# Mutational analysis of a nanobody designed against a papain-family peptidase domain

A tyrosine on a strand of the target offered the binder both an aromatic ring to lie against and a backbone to hydrogen-bond with. It belonged to a peptidase C1A papain C-terminal domain-containing protein from Pentapetalae, and the binder was a nanobody of 117 residues. All structures were computed, and every statement about binding is a prediction drawn from a modelled interface, not a measurement.

Target sequence: MVPKNDEEALLKAAANQPVSVALEGTGRDFQLYSGGVFTGDCGNSLTHAATIVGYGTSEEGLNYWLIKNSWGETWGENGYMRIQRNVETQGGLCGIAMKASYPIA

Starting nanobody sequence: QVQLQESGGGLVQPGGSLRLSCAASGFTSSILSMRWYRQAPGEEREFVAFIFRFLNLINYADSVKGRFTISRDNGKNTLYLQMNSLKPEDTAVYFCVALLKDLRFSWGQGTQVTVSS

Computed backbone of the complex, before any changes:
């Protein structure tokens, strides 16, 4: 439903509803994430599902996606992660733009 | 569940201001973000702004940036939309919307804003 590898299309979709995404969630930096905008090393092996529930720009000027993870409220920022948006990598950081979809009612 | 009640709509001249309110009641601990959408006659609903409950994350549609300000009253579960420099193009029914923890929307009934000479 969302064009692959197109973070601008993903942003338009995320403005209107939560968006299901796949990403690489098995890396050490991702699993140990505790706060801030994640800019760490990440591949694009789509091993994990999460949901984009928002987006924004940090005080430092970093664009990010806000994702809801399924690892409980003690992981990340109360169970959420800010992950860098608009990276040069074609599929986005951790492959977040590679397989995005939302239900059509 | 969650009930939303909008107020503050009305008729205003171009360049004028209005402040919309949305009171949330019921199971408000389930709210992740609160949002404003609008719909003009014959048009699809359009995103206006959202605010995320726990991170104070705020975003606006490009068409309203710099003119509208979304805010909330932490003690009263009330969402606000301050609308300044209103244009005829802002005429619409404005809906308060809550995104819940189960990722579903709860919608208010809407409040009419009319910007006309």
């Amino acid at each position: 439903m969302v064009p692959k590898n197109d973070e601008e299309a993903l942003l338009k979709a995320a403005a209107n509803q939560p968006v299901s995404v796949a990403l690489e969630g098995t890396g050490r930096d991702f699993q140990l994430y505790s706060g801030g905008v994640f800019t760490g090393d990440c591949g694009n092996s789509l091993t994990h599902a999460a949901t984009i529930v928002g987006y924004g720009t940090s005080e430092e000027g970093l664009n990010y996606w806000l994702i809801k993870n399924s690892w409980g409220e003690t992981w990340g920022e109360n169970g959420y992660m800010r992950i860098q948006r608009n990276v040069e990598t074609q599929g986005g950081l951790c492959g977040i733009a590679m397989k995005a979809s939302y239900p059509i009612a | 569940q969650v009930q939303l009640q909008e107020s503050g709509g009305g008729l205003v001249q171009p360049g004028g201001s209005l402040r919309l309110s949305c009171a949330a009641s019921g199971f408000t601990s389930s709210i992740l973000s609160m949002r404003w959408y609008r719909q003009a006659p014959g048009e699809e609903r359009e995103f206006v702004a959202f605010i995320f409950r726990f991170l104070n994350l705020i975003n606006y549609a490009d068409s309203v940036k710099g003119r509208f300000t979304i805010s909330r009253d932490n003690g009263k579960n009330t969402l606000y939309l301050q609308m300044n420099s209103l244009k005829p193009e802002d005429t619409a029914v404005y809906f308060c919307v809550a995104l819940l923890k189960d990722l579903r929307f709860s919608w208010g009934q809407g409040t009419q804003v009319t910007v006309s000479s």

Residues are numbered sequentially along each chain, without an antibody numbering scheme. The tyrosine, target Tyr55, was met by Phe50, Leu57 and Asn59 of the nanobody's CDR2. Nearby, CDR2 also covered target Val53, Tyr64, Leu66 and Tyr80, while CDR1 reached Val53 and Tyr80. Framework residues met the helical target Ala15, and CDR3 engaged target Pro18, Thr51 and Lys68. Each variant was made from, and compared with, the best design so far, called the baseline. All mutations were in the nanobody.

1. Leu55→Ile/Arg104→Thr gave a far better predicted binder and became the baseline. In CDR2, isoleucine rested against target Leu66 as leucine had, while position 104 in CDR3 made no lasting contact before or after. Its neighbour Leu103, however, gained a contact with target Lys68. Removing a positive charge near that lysine may have helped, as may the preference of β-branched residues for an extended backbone, but the two mutations were not separated.

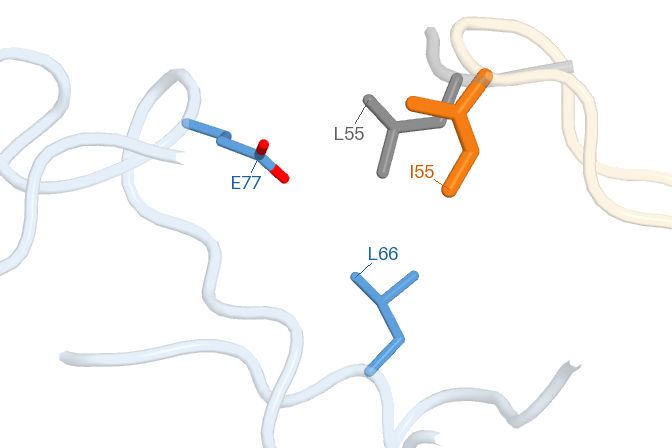
Leu55→Ile is shown with target Leu66 and Glu77, with the old side chain in gray, the new one in orange and target residues in blue. In every panel, a dashed line is a polar contact in that particular model; the description keeps to bonds found in a majority of the models.

2. Lys101→Tyr was predicted to be neutral, and the baseline was retained. This CDR3 position hydrogen-bonded to target Lys68 through its own backbone, and tyrosine preserved the bond. Nanobody Leu103 additionally reached target Val53, without evident benefit. A main-chain interaction would explain why such different side chains served about equally well.

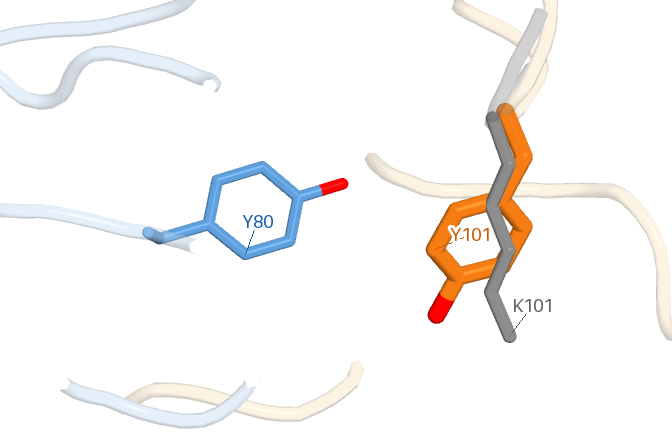
Lys101→Tyr is shown with target Tyr80.

3. Phe50→Leu/Lys101→Glu produced a far poorer predicted binder and was discarded. Phe50 had lain against target Tyr55, and Lys101 had supplied the backbone bond to Lys68. The variant could not be placed reliably on the target, so its contacts were unknown. Leucine offers less flat surface to a tyrosine ring, but the charge reversal at position 101 could also have been responsible.

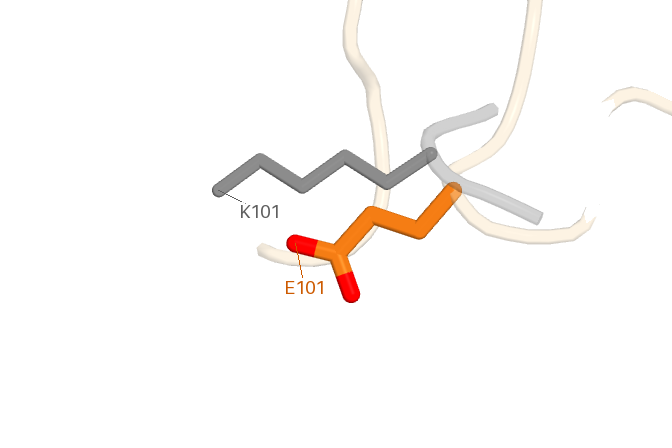
Lys101→Glu is shown, with no target residue near enough to be drawn.

4. Leu32→Ile/Ile55→Phe was predicted to be deleterious and was not kept. In CDR1, Leu32 had contacted target Val53 and Tyr80, whereas isoleucine only grazed Tyr80. The larger Phe55 held Leu66 and extended to Glu77 and Tyr80, and nanobody Leu57 picked up Leu66, but the bond from Lys101 to target Lys68 disappeared. The added CDR2 contacts apparently did not offset the losses in the other loops.

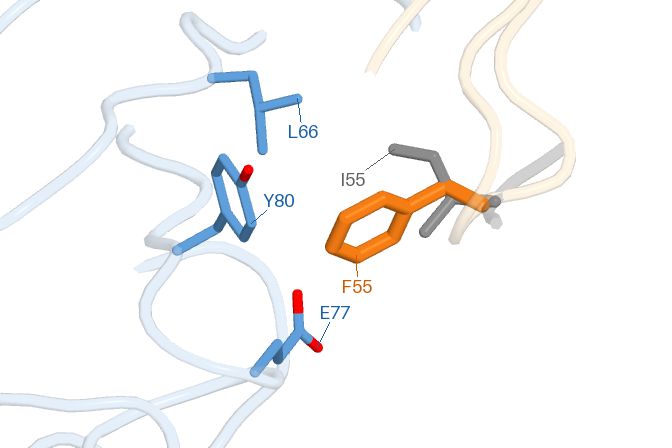
Ile55→Phe is shown with target Leu66, Glu77 and Tyr80.

5. The predicted effect of Phe50→Trp/Ile55→Glu was neutral, leaving the baseline in place. Tryptophan retained target Tyr55 and spread onto Ala15 and Gly54, and nanobody Phe54 gained Tyr80. Glutamate, poorly suited to a hydrocarbon surface, gave up the contact with target Leu66. Nanobody Tyr37 also lost target Asn16, and both the Leu57 contact and the Asn59 hydrogen bond to Tyr55 were lost. Gains and losses may have cancelled, so neither mutation could be assumed neutral alone.

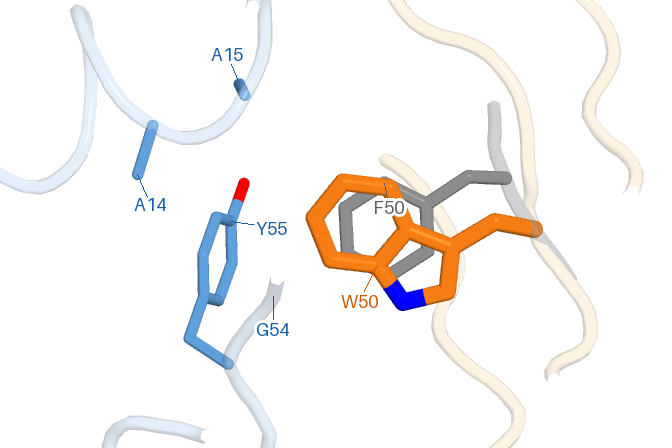
Phe50→Trp is shown with target Ala14, Ala15, Gly54 and Tyr55.

6. With Leu57→Ile/Ile58→Thr, the nanobody was a much poorer predicted binder, and the baseline stood. Leu57 had sat against target Tyr55 and Tyr64, while its CDR2 neighbour Ile58 had no persistent contact. No dependable binding mode emerged for the variant. Branching closer to the backbone may have spoiled the fit against the tyrosines, although a polar residue at position 58 might instead have unsettled the loop.

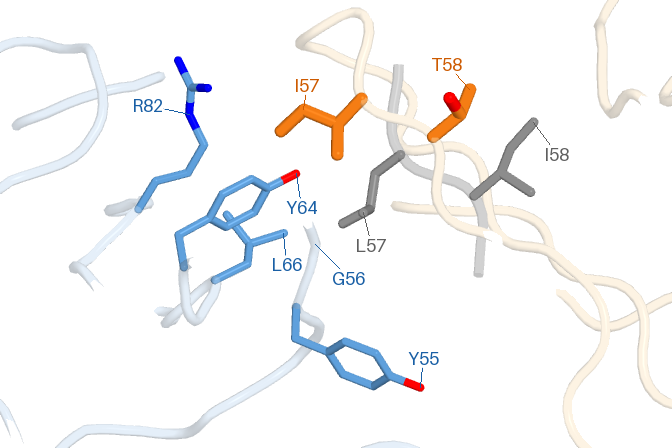
Leu57→Ile/Ile58→Thr is shown with target Tyr55, Gly56, Tyr64, Leu66 and Arg82.

7. Arg35→Tyr/Ile55→Arg was predicted to be strongly deleterious and was set aside. Arg35 in CDR1 had hydrogen-bonded to the backbone of target Val53, and Ile55 had covered Leu66. The model settled on no convincing arrangement of the new complex. A rigid tyrosine probably could not reproduce the arginine's bond, and a positive charge at position 55, near target Arg82, may have added to the cost.

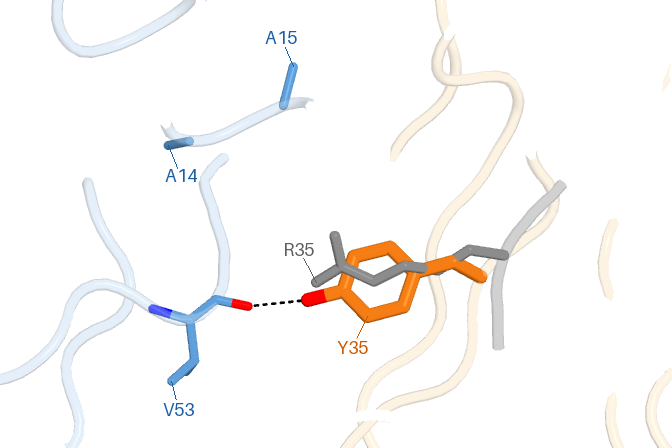
Arg35→Tyr is shown with target Ala14, Ala15 and Val53.

8. Leu32→Ala/Leu57→Tyr made a far poorer predicted binder and was dropped. The two leucines had covered target Val53 and Tyr80, and Tyr55 and Tyr64, respectively, and without them the nanobody's position was uncertain. Alanine was plausibly too short for the first patch and tyrosine too bulky for the second, though either change might have sufficed.

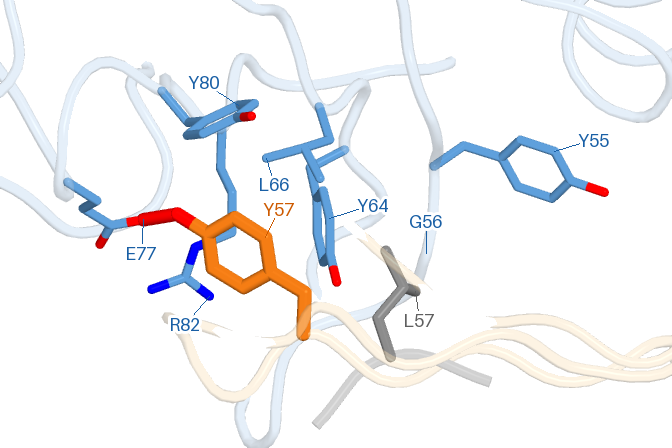
Leu57→Tyr is shown with target residues including Tyr55, Tyr64, Leu66 and Tyr80.

9. For Phe50→Ile/Phe52→Ala, the prediction was strongly deleterious, and neither mutation was carried forward. Phe50 had met target Tyr55, and Phe52 had spanned Val53, Gly54 and Leu66. No trustworthy complex was obtained. Because glycine has no side chain, it leaves the strand open to a flat ring, and removing both CDR2 rings probably stripped much of the nonpolar cover from this surface.

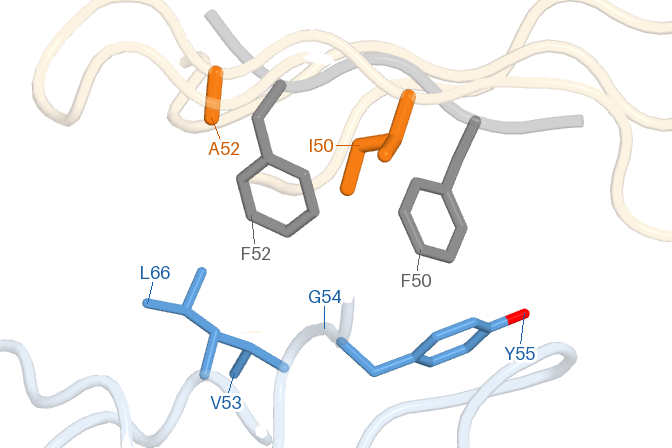
Phe50→Ile/Phe52→Ala is shown with target Val53, Gly54, Tyr55 and Leu66.

10. Phe50→Leu/Leu103→Ser yielded a much poorer predicted binder and was rejected. The mutations removed the ring on target Tyr55 and the CDR3 leucine that lay against Thr51 and Lys68, and the variant found no well-defined position. Serine is probably too small and polar to cover the nonpolar parts of threonine and lysine. However, Phe50→Leu was shared with variant 3 and could have accounted for both results.

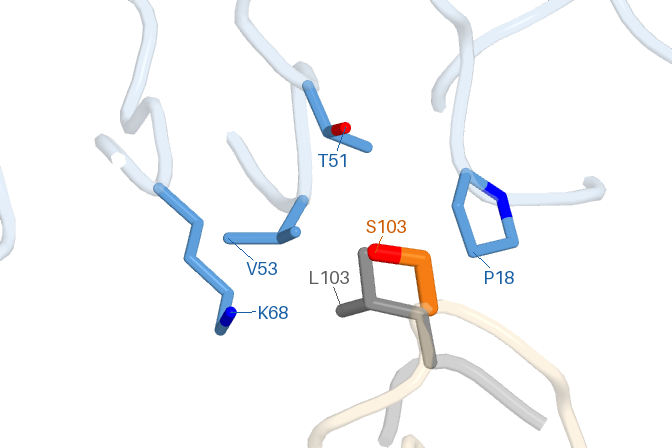
Leu103→Ser is shown with target Pro18, Thr51, Val53 and Lys68.

11. Arg35→Phe/Lys101→Glu was predicted to be highly deleterious, so the baseline remained. Both original residues had formed hydrogen bonds, to target Val53 and Lys68 respectively, and the variant could not be docked with confidence. A phenylalanine side chain cannot donate such a bond, whereas glutamate retains the backbone groups used at position 101. This cast suspicion on position 35, although Lys101→Glu had also been present in variant 3.

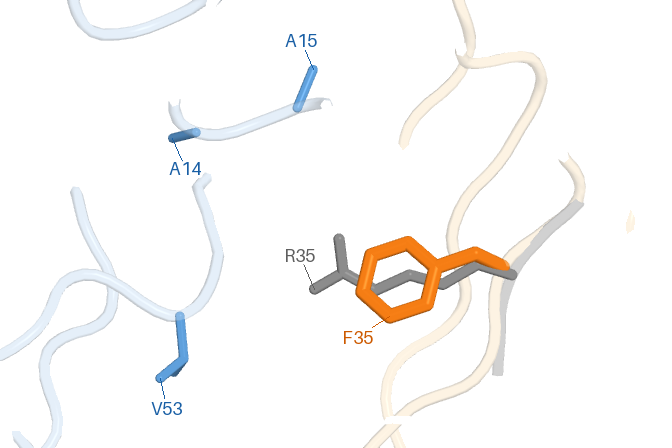
Arg35→Phe is shown with target Ala14, Ala15 and Val53, with the variant superimposed on the earlier design's pose.

12. Leu57→Met gave a far poorer predicted binder and was not adopted. Methionine kept leucine's contacts with target Tyr55 and Tyr64 and added Gly54 and Leu66. Nanobody Phe50 also gained Gly54, while Leu32 lost Val53. These contacts did not explain the size of the decline. Together with variants 6 and 8, the result suggested that this position needed the particular shape of leucine, beyond its hydrophobicity.

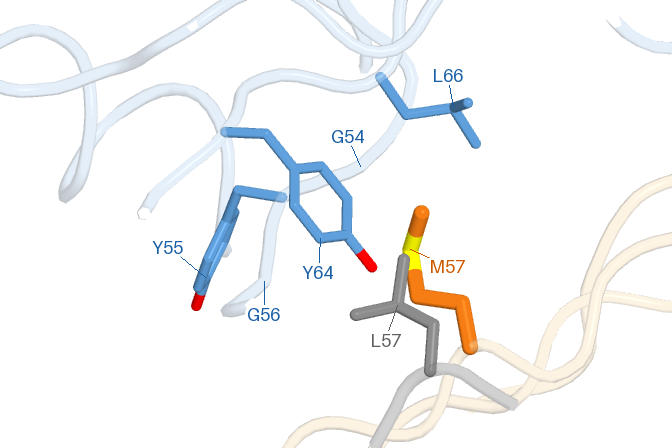
Leu57→Met is shown with target Gly54, Tyr55, Gly56, Tyr64 and Leu66.

13. A strongly deleterious effect was predicted for Phe50→Tyr/Leu103→Asp, which was discarded. The original residues had rested on target Tyr55 and on Thr51 and Lys68, but the variant's placement was unresolved. Although aspartate might in principle pair with Lys68, it would put a charge where leucine had provided nonpolar cover. Tyrosine preserved the ring at position 50, so either its hydroxyl or the aspartate could have been the obstacle.

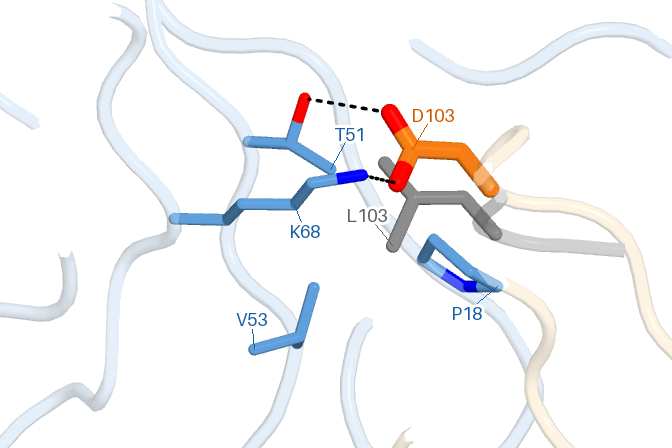
Leu103→Asp is shown with target Pro18, Thr51, Val53 and Lys68.

14. Arg53→Ser was predicted to be beneficial and became the new baseline. Neither residue at this CDR2 position was in sustained contact with the target, but the adjacent nanobody Phe54 now lay against target Leu66 and Tyr80. The benefit therefore seemed indirect. A small, uncharged residue may have let the loop bring its neighbouring ring onto that hydrophobic patch.

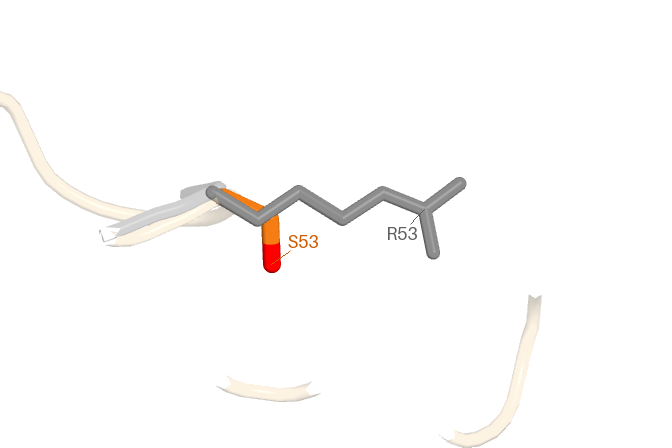
Arg53→Ser is shown, with no target residue close enough to appear.

15. Arg35→Gly made the nanobody a far poorer predicted binder and was not retained. Glycine removed the side chain that had bonded to the backbone of target Val53, and no credible binding mode remained. This mutation isolated the position that variants 7 and 11 had changed alongside others. Since small and aromatic replacements had all fared badly, the arginine's reach and hydrogen bonding were the likeliest requirements.

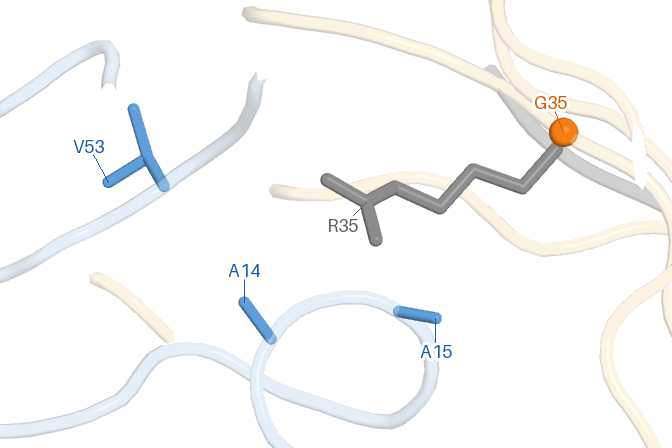
Arg35→Gly is shown with target Ala14, Ala15 and Val53, with the variant overlaid on the earlier design's pose.

16. Phe105→Leu was predicted to be neutral, and the baseline was unchanged. In CDR3, phenylalanine had lain across target Asn16, Gln17 and Pro18, whereas leucine merely brushed Asn16 and Gln17. The ring's contacts with this partly polar stretch thus appeared to contribute little.

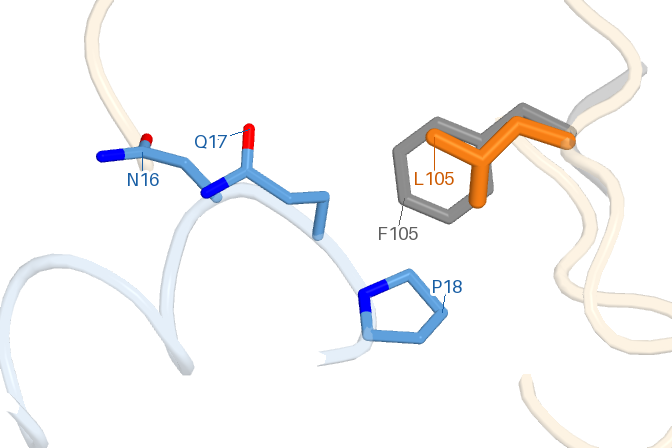
Phe105→Leu is shown with target Asn16, Gln17 and Pro18.

The best design overall was variant 14, which carried Arg53→Ser/Leu55→Ile/Arg104→Thr. It was a far better predicted binder than the starting nanobody, although confidence in its modelled interface was only moderate.

Final nanobody sequence: QVQLQESGGGLVQPGGSLRLSCAASGFTSSILSMRWYRQAPGEEREFVAFIFSFINLINYADSVKGRFTISRDNGKNTLYLQMNSLKPEDTAVYFCVALLKDLTFSWGQGTQVTVSS

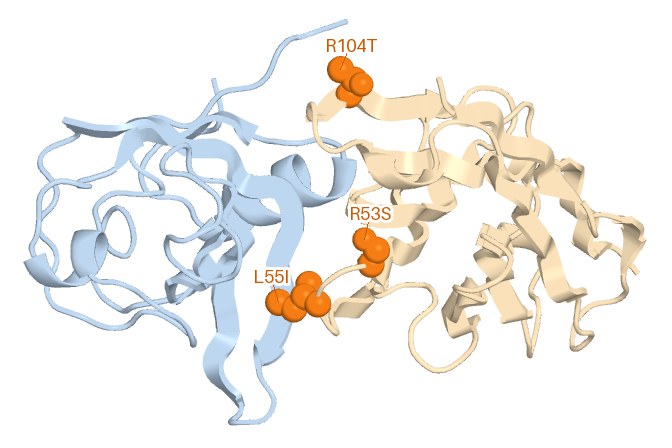
The final complex is shown with the target in pale blue, the nanobody in pale orange and the side chains that differ from the start as orange spheres.

Overall, the predictions favored a binder that covered target Val53, Tyr55, Tyr64, Leu66 and Tyr80 with well-fitted nonpolar side chains and hydrogen-bonded to the exposed backbone. The clearest preferences on the nanobody were for arginine at position 35, bonding to target Val53, and leucine at position 57, against Tyr55 and Tyr64. Paired mutations gave weaker support for phenylalanine at positions 50 and 52, with tryptophan a possible alternative at 50, and for leucine at 32 and 103. The preferred design also had isoleucine at 55, on target Leu66, and small uncharged residues at 53 and 104, with Phe54 resting on Leu66 and Tyr80. Position 101 tolerated tyrosine, and position 105 tolerated leucine. The predictions argued against replacing Arg35 or Leu57, shrinking the CDR2 rings, making position 103 polar, or treating additional contacts as sufficient evidence of a better design.